# Side-chain changes in a minibinder against heme oxygenase

The target is heme oxygenase from Sphingomonas.

Target sequence: MVVEPRPSETLRARLRAATADDHTRVDELAGRFNLGEHAGYTGFLVAQMRVLPAIEARLMEGPHPPRWEERGRAAALASDLAALGVSSPRPVPILALDTPAERIGAAYVLEGSRLGAAVQSRFVTRSQPEAPRAFLDHGAGQSFWPEFLCWLETQPQETSDLAGMIAGSRATFAAFAHAFET

Starting binder sequence: MKKFKKLKINVQFFPYSDIFEKLLNLIDLNPKKYAKKIIKILEKLEKNLDKFPKASRNAIIFLKELFKEELK

Structure prediction before any mutation:
Amino acid sequence: MVVEPRPSETLRARLRAATADDHTRVDELAGRFNLGEHAGYTGFLVAQMRVLPAIEARLMEGPHPPRWEERGRAAALASDLAALGVSSPRPVPILALDTPAERIGAAYVLEGSRLGAAVQSRFVTRSQPEAPRAFLDHGAGQSFWPEFLCWLETQPQETSDLAGMIAGSRATFAAFAHAFET
Amino acid sequence: MKKFKKLKINVQFFPYSDIFEKLLNLIDLNPKKYAKKIIKILEKLEKNLDKFPKASRNAIIFLKELFKEELK
């Protein structure tokens, strides 16, 4: 019996493929916020505040990528909102992320957003040079994403582990989609 | 030009492809050091703009103009 090769051998490639539509949908919803204007940027950060700290709190249970205690962005986000004069918004409900695999999948989404933040930061800098950017600039130049990817490939890779990671990633994308919609 | 102020640029998440990821990693690591390589990758992505969501297309256009300015 001939076994067909898988489309890819890496967890990153499999997660990216399985969640591509979720990713596209969230980016389209995020596009509702014009980062070139004060109100759009503030609303974008408010939406982030409704999701990111709660997910980071869930990820405290592990497993943890290298430099975990340096990766959290909730404090930087809170600092930016304080500088913008915005009260803490009510968080959206998020799924429990009960398994290690689901938490790894959630971390994949959070860490992946760092590269998008580099683009967003440059746009905000040019359009609103006095805007606070601690959240968008967090971890810049520290290679957190490549380091996360190396760590990701060392995780358990059974079929049920991948399914859990996909579920955790999709739940995380859904939380952000909900925050950007509302 | 004021065209960037009304451009909706909001790329929230990670790259759609290996080449886009390479671009974003170089921007994150050291955009001044890698500016010429960044521009070459942006030119390559620009040839396939129609394959990207509108926000990503706008980001590619914005970054290309930004890094052209930084080379001057």

All structures and binding outcomes here were predicted by computer, and none was measured experimentally.

## Step 1: Y16Q/L66E

Y16Q/L66E scored above the starting design. In the binder's N-terminal loop, Y16 had packed on target H23 and hydrogen-bonded to D27, whereas Q16 bonded to target T24. On the binder's third helix, L66 had rested against target R122, and E66 formed salt bridges with both R122 and R126. A carboxylate suits these arginines, though either change could account for the gain. Both were kept.

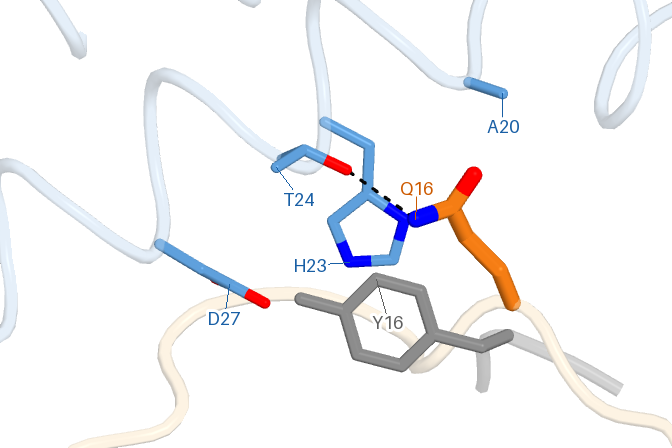
Y16Q near target H23, T24 and D27, with the old side chain gray, the new one orange and target residues blue. Each close-up shows one of several predicted models, with close polar atoms joined by dashes; only those that persist from model to model count as bonds in the text.

## Step 2: I9F/N10Y

I9F/N10Y ranked far lower than the best design so far and was dropped. Binder I9 had packed on target F123, while its loop neighbor N10 hydrogen-bonded to target Q120 and the A30 backbone. The variant could not be placed reliably on the target. Two added aromatic rings may have crowded this stretch, but there were no dependable contacts to confirm it.

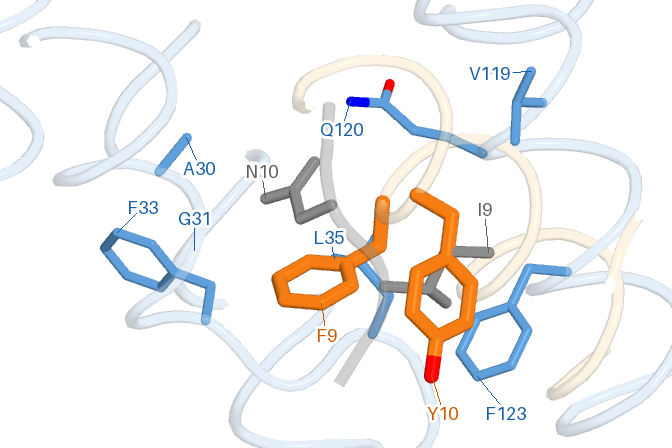
I9F/N10Y laid onto the earlier design's pose, near target A30, Q120 and F123.

## Step 3: F14L/E66K/E70Y

F14L/E66K/E70Y was predicted to weaken binding greatly and was discarded. Binder loop residue 14 kept its backbone bond to target H23, shifting its packing from L115 to H23, G112 and F173. On the third helix, E66 had paired with target R122 and R126, and E70 with R122; neither replacement held a lasting contact. Losing those salt bridges and bringing lysine near the arginines was a plausible cause.

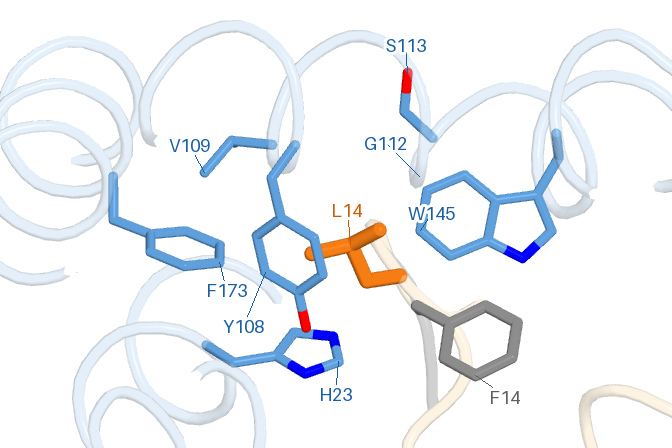
F14L near target H23, G112 and F173.

## Step 4: K5E/V11I/F13D

K5E/V11I/F13D was expected to be a weaker binder and was not kept. Binder F13 had filled a largely hydrophobic pocket lined by target V26, V109, F173 and F176. D13 lost that packing and sat beside target D27, where like charges probably repelled. In the same loop, I11 packed on target V119 and Q120 but lacked valine's backbone bond to Q120. Position 5 made little contact either way.

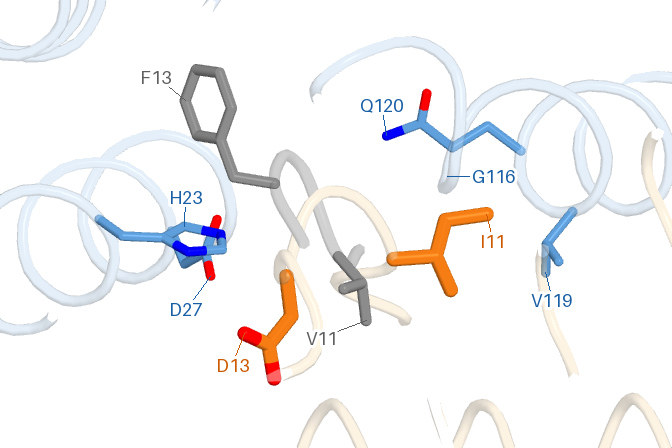
V11I and F13D near target H23, D27, V119 and Q120, with the old binder laid onto the new pose.

## Step 5: L7D/S17D

L7D/S17D was predicted to be harmless, but brought no gain and was set aside. Binder loop residue L7 had only grazed target N34 and F123, and D7 made no persistent contact. Position 17 merely brushed target R16 as either residue. Both positions seemed too peripheral for added charge to matter.

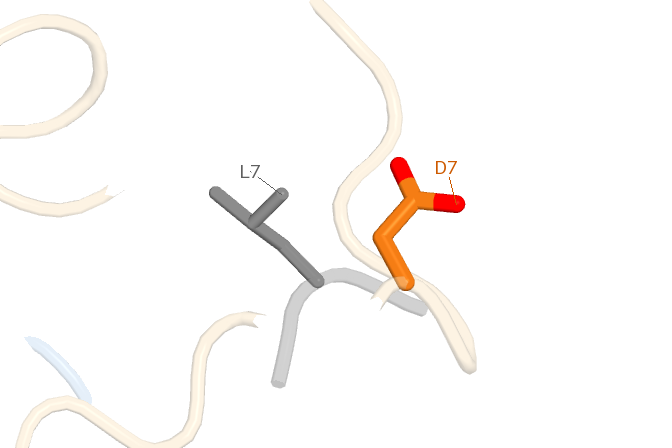
L7D, with no target residue close enough to be drawn.

## Step 6: N10M/Q12I/F13P

N10M/Q12I/F13P ranked level with the best design so far, which stayed in place. Binder M10 lost asparagine's hydrogen bonds, position 12 lost its bond to target Q48, and P13 largely left the pocket. However, I12 now packed on target H23, G112 and F173 and made a backbone bond to H23. The loop appeared to have slid, letting another hydrophobic residue compensate.

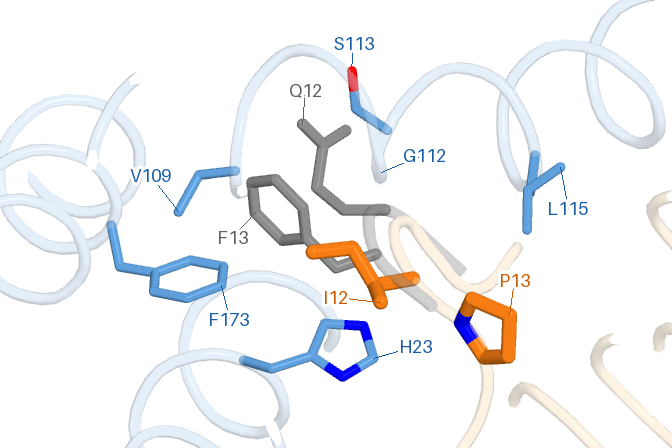
Q12I and F13P near target H23, G112 and F173, with the old binder laid onto the new pose.

## Step 7: F14P/D28Y

F14P/D28Y was predicted to strengthen binding, and both changes were carried forward. On the binder's first helix, D28 had offered only a backbone bond to target G141. Y28 kept it, packed on target R114, L115, G139, A140 and Q142, and hydrogen-bonded to the backbone of H138 and G139. Tyrosine suits such a site, combining a broad ring with a polar tip.

Binder P14 retained the backbone bond to target H23 and packed on Y108, V109 and G112 instead of L115. Proline may also have stiffened the loop. The two contributions could not be separated.

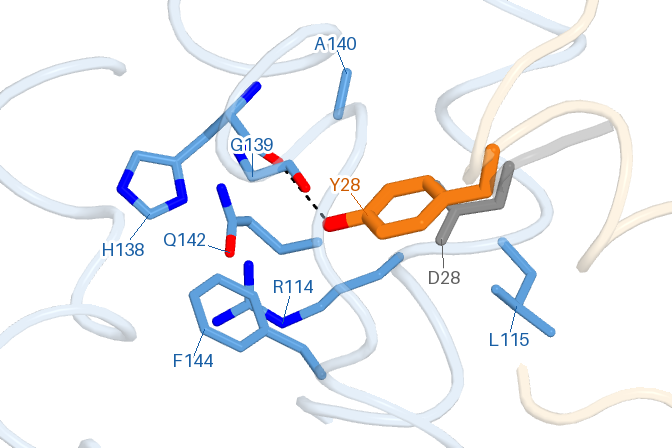
D28Y near target R114, L115, H138, G139, A140 and Q142.

## Step 8: M1L/Q12E

M1L/Q12E scored below the best design so far and was rejected. Binder Q12 had packed on target F44 and hydrogen-bonded to Q48, while E12 only skimmed H23 and D27. Glutamate lacks the amide's hydrogen-bond donor and may have been repelled by target D27. At the binder's N-terminus, L1 kept methionine's contact with target R126 but lost F123 and S127.

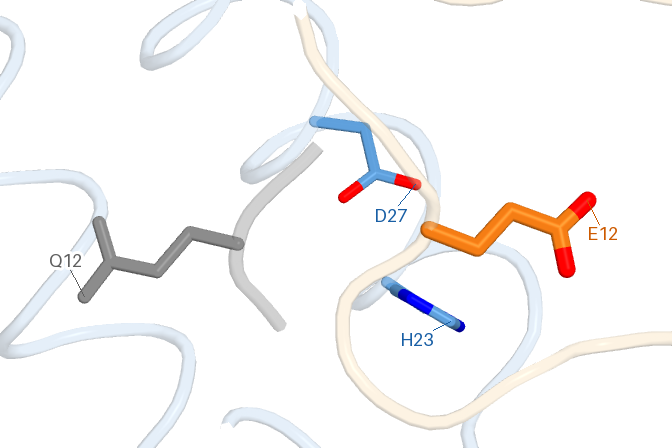
Q12E near target H23 and D27, with the old binder laid onto the new pose.

## Step 9: K5I/E66D

K5I/E66D left predicted binding essentially unchanged and was not adopted. Binder loop position 5 traded a backbone bond to target N34 for packing on G36. The shorter D66 still paired with target R122, though not with R126. Retaining the negative charge may have been enough.

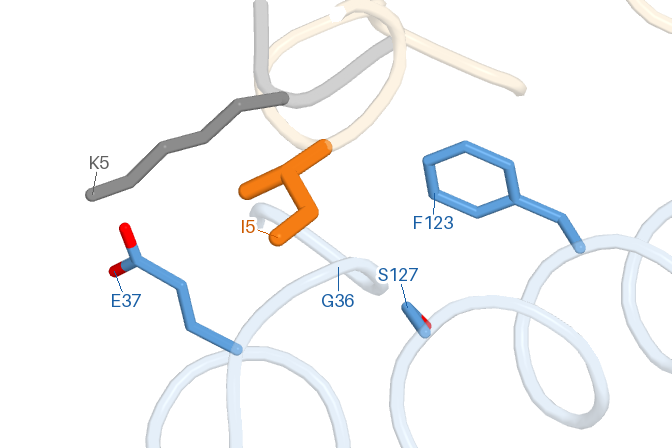
K5I near target G36 and E37.

## Step 10: K8D/F62R

K8D/F62R was predicted to be harmful and was dropped. On the binder's third helix, F62 had lain against target R122, F123 and R126; R62 kept only F123. A ring can rest on arginine side chains, whereas another positive charge would tend to repel them. Binder loop position 8 also lost its hydrogen bond to the target G31 backbone, so both changes may have cost something.

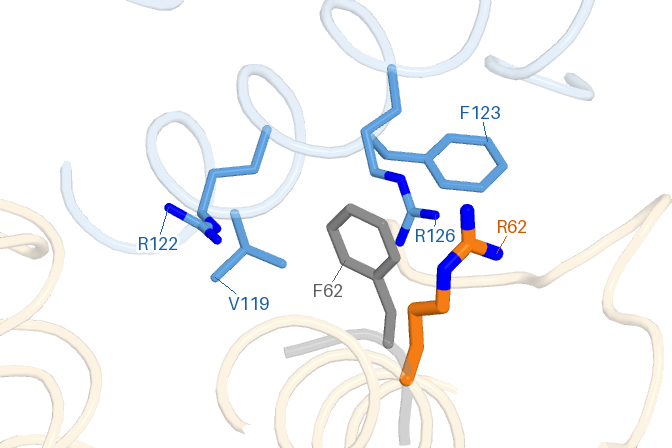
F62R near target R122, F123 and R126.

## Step 11: K6N/N25Y/L29K

K6N/N25Y/L29K scored on a par with the best design so far and was not retained. On the binder's first helix, Y25 added target P146 to asparagine's contact with L115. K29 hydrogen-bonded to target S143 and the G141 backbone, which leucine had scarcely reached. Binder N6 just brushed target N34. Binder Y28 lost its bond to target H138, but the contacts did not clearly explain the tie.

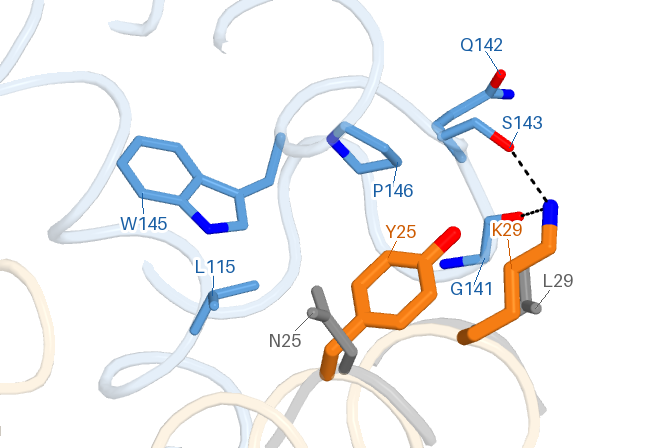
N25Y and L29K near target L115, G141, S143 and P146.

## Step 12: F13A/S17D/N48D

F13A/S17D/N48D was predicted to be harmless, with no advantage, and was left aside. Binder A13 kept target H23 and F173, gave up the rest of the pocket and made a backbone bond to D27. Binder V11 and Q12 gained backbone bonds to target Q120 and D27, respectively, perhaps offsetting the lost ring. Binder D17 and the second-helix D48 stayed clear of the target.

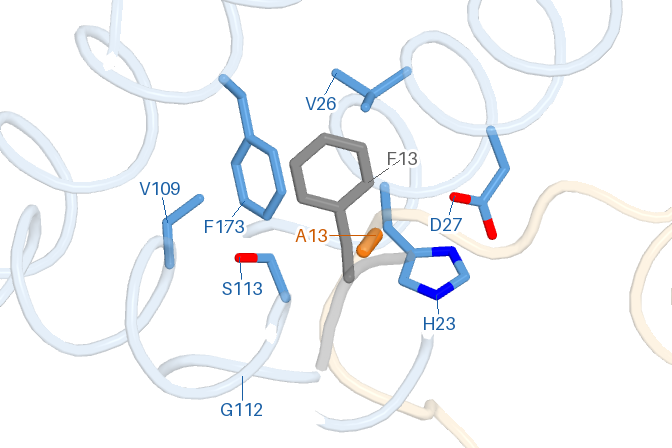
F13A near target H23, D27 and F173.

## Step 13: F13E/Y28D

F13E/Y28D ranked lower and was discarded. Binder E13 left the hydrophobic pocket, forming a salt bridge with target R12 and a hydrogen bond to Y108. Binder D28 kept only the backbone bond to target G141. Since alanine had been tolerated at 13, the likelier problems were the charge there, the loss of tyrosine's contacts at 28, or both.

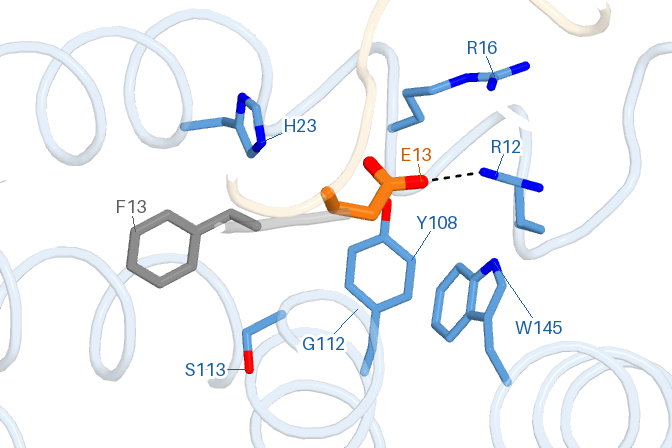
F13E near target R12, H23, Y108 and W145.

## Step 14: F4Y/Q16S

F4Y/Q16S was expected to be a weaker binder and was not kept. In the binder loop, Y4 packed more closely on target F123 than phenylalanine had, but the short S16 lost glutamine's packing on target H23. Binder I9 also lost its backbone bond to target Q120, and V11 its packing on V119, suggesting that the loop sat less snugly.

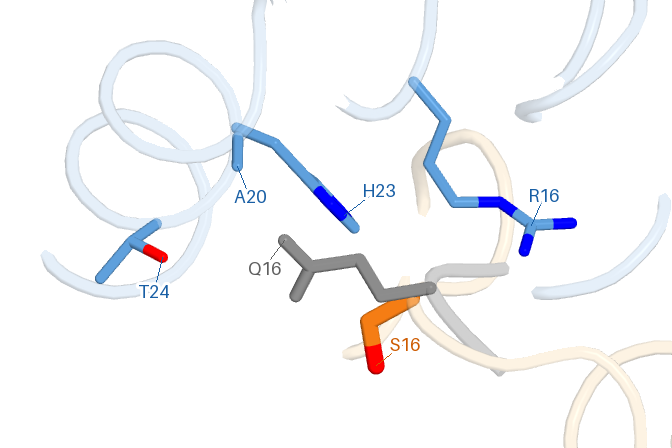
Q16S near target R16 and H23.

## Step 15: V11L/F13A/L29K

V11L/F13A/L29K scored above the best design so far, and all three changes were kept. Binder L11 added packing on target G116 and a backbone bond to Q120 to valine's contact with V119. A13 again gave up pocket packing and bonded to target D27 through its backbone, while K29 again reached target G141 and S143. Binder N10 gained bonds to the backbone of target A30 and F33.

F13A and L29K had each appeared in a neutral variant, so the gain may have come from leucine or from the combination.

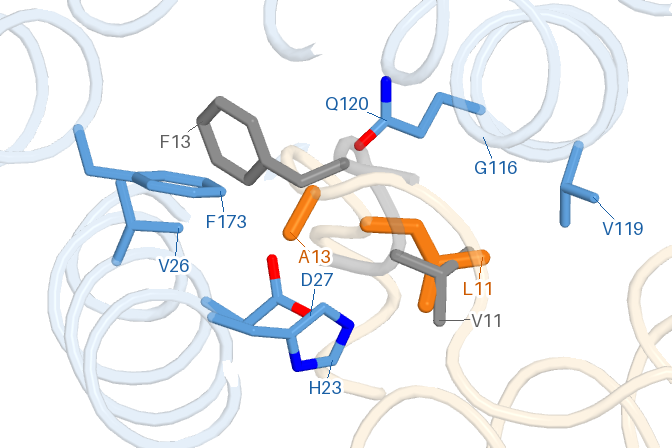
V11L and F13A near target H23, D27, G116, V119, Q120 and F173.

## Step 16: K6N/I27V

K6N/I27V made no real difference to predicted binding and was not adopted. Binder loop residue N6 gained a hydrogen bond to target N34, perhaps too exposed to add much. On the first helix, position 27 hardly reached target A118 and R122 as either residue, so removing a methyl group changed little.

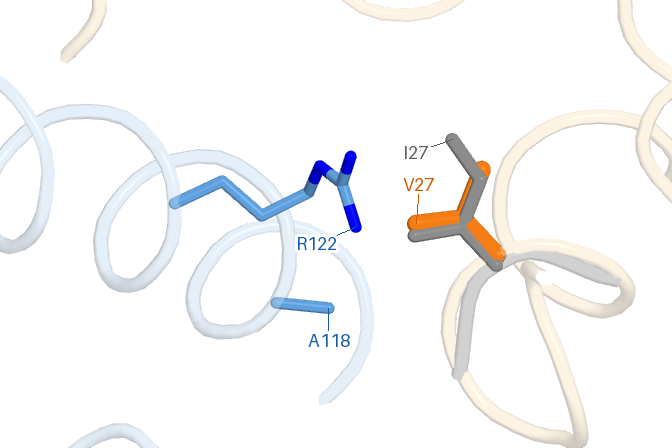
I27V near target A118 and R122.

## Step 17: K29Q/E66D

K29Q/E66D ranked alongside the best design so far without replacing it. Binder Q29 lost lysine's hydrogen bonds to target G141 and S143, suggesting that these were dispensable. Binder D66 preserved the salt bridges to target R122 and R126, another sign that charge mattered more than length there.

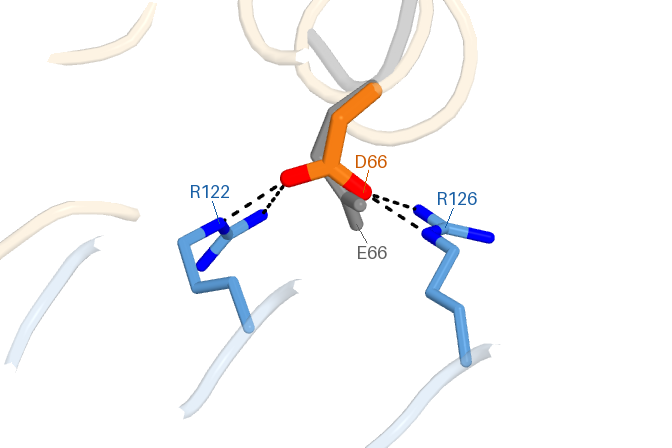
E66D near target R122 and R126.

## Step 18: N10T/Q16P

N10T/Q16P was predicted to weaken binding and was rejected. Binder N10 had hydrogen-bonded to the backbone of target A30 and F33 and packed on A30, G31 and L35; the shorter, branched T10 only packed on A30. Binder P16 kept target H23 but lost R16, and binder A13 lost its backbone bond to target D27. Either change could have unsettled the loop.

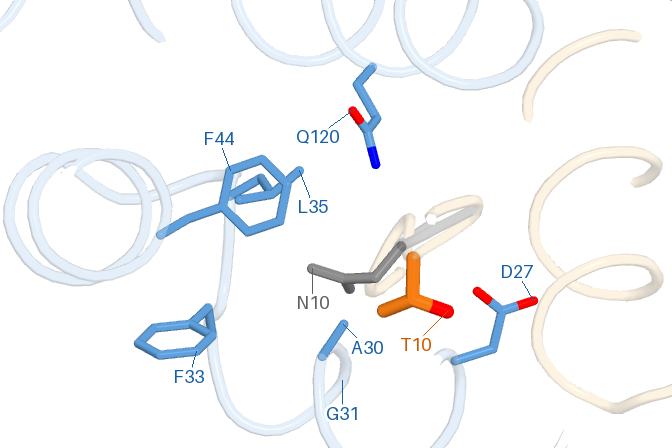
N10T near target A30, G31, F33 and L35.

## The final design

The best design overall came from step 15 and carried V11L/F13A/F14P/Y16Q/D28Y/L29K/L66E. It ranked far higher than the start, and its interface was predicted with confidence.

Final binder sequence: MKKFKKLKINLQAPPQSDIFEKLLNLIYKNPKKYAKKIIKILEKLEKNLDKFPKASRNAIIFLKEEFKEELK

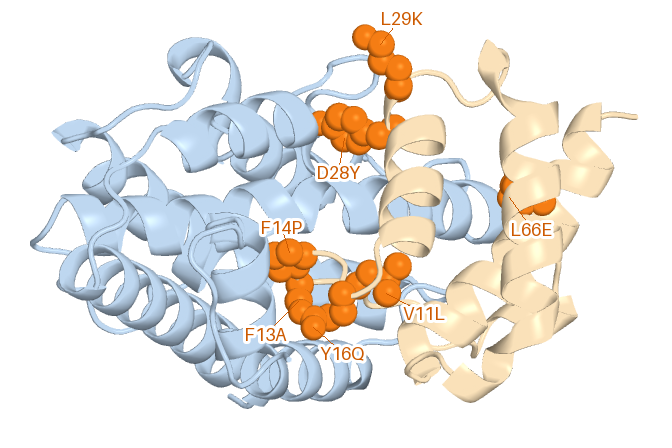
The final complex, with the target pale blue, the binder pale orange and side chains that differ from the start as orange spheres.

## What this target wants from a binder

Because changes came in groups, the preferences at single positions are inferences. The predictions favored a binder loop, roughly residues 10 to 16, held by backbone bonds to target R16, H23, D27 and Q120. Its favored side chains were asparagine at 10 for the target backbone at A30 and F33, leucine at 11 against V119, and glutamine at 12 toward Q48. These were followed by an uncharged residue at 13, where alanine sufficed, proline at 14 against target Y108 and G112, and glutamine at 16 beside H23.

On the binder's first helix, the predictions favored tyrosine at 28, between target L115 and the loop around G139. Binder D18 and E21, never varied, paired with target R16, and E21 also with R12. On the third helix, the favored pattern was phenylalanine at 62 with acidic residues at 66 and 70, facing target R122, F123 and R126.

The predictions argued against paired aromatics at binder positions 9 and 10, acidic residues at 12, 13 or 28, and positive charge at 62 or 66. Variants with serine or proline at 16 also fared worse. Binder positions 6, 17, 27, 29 and 48 appeared tolerant of the changes tried.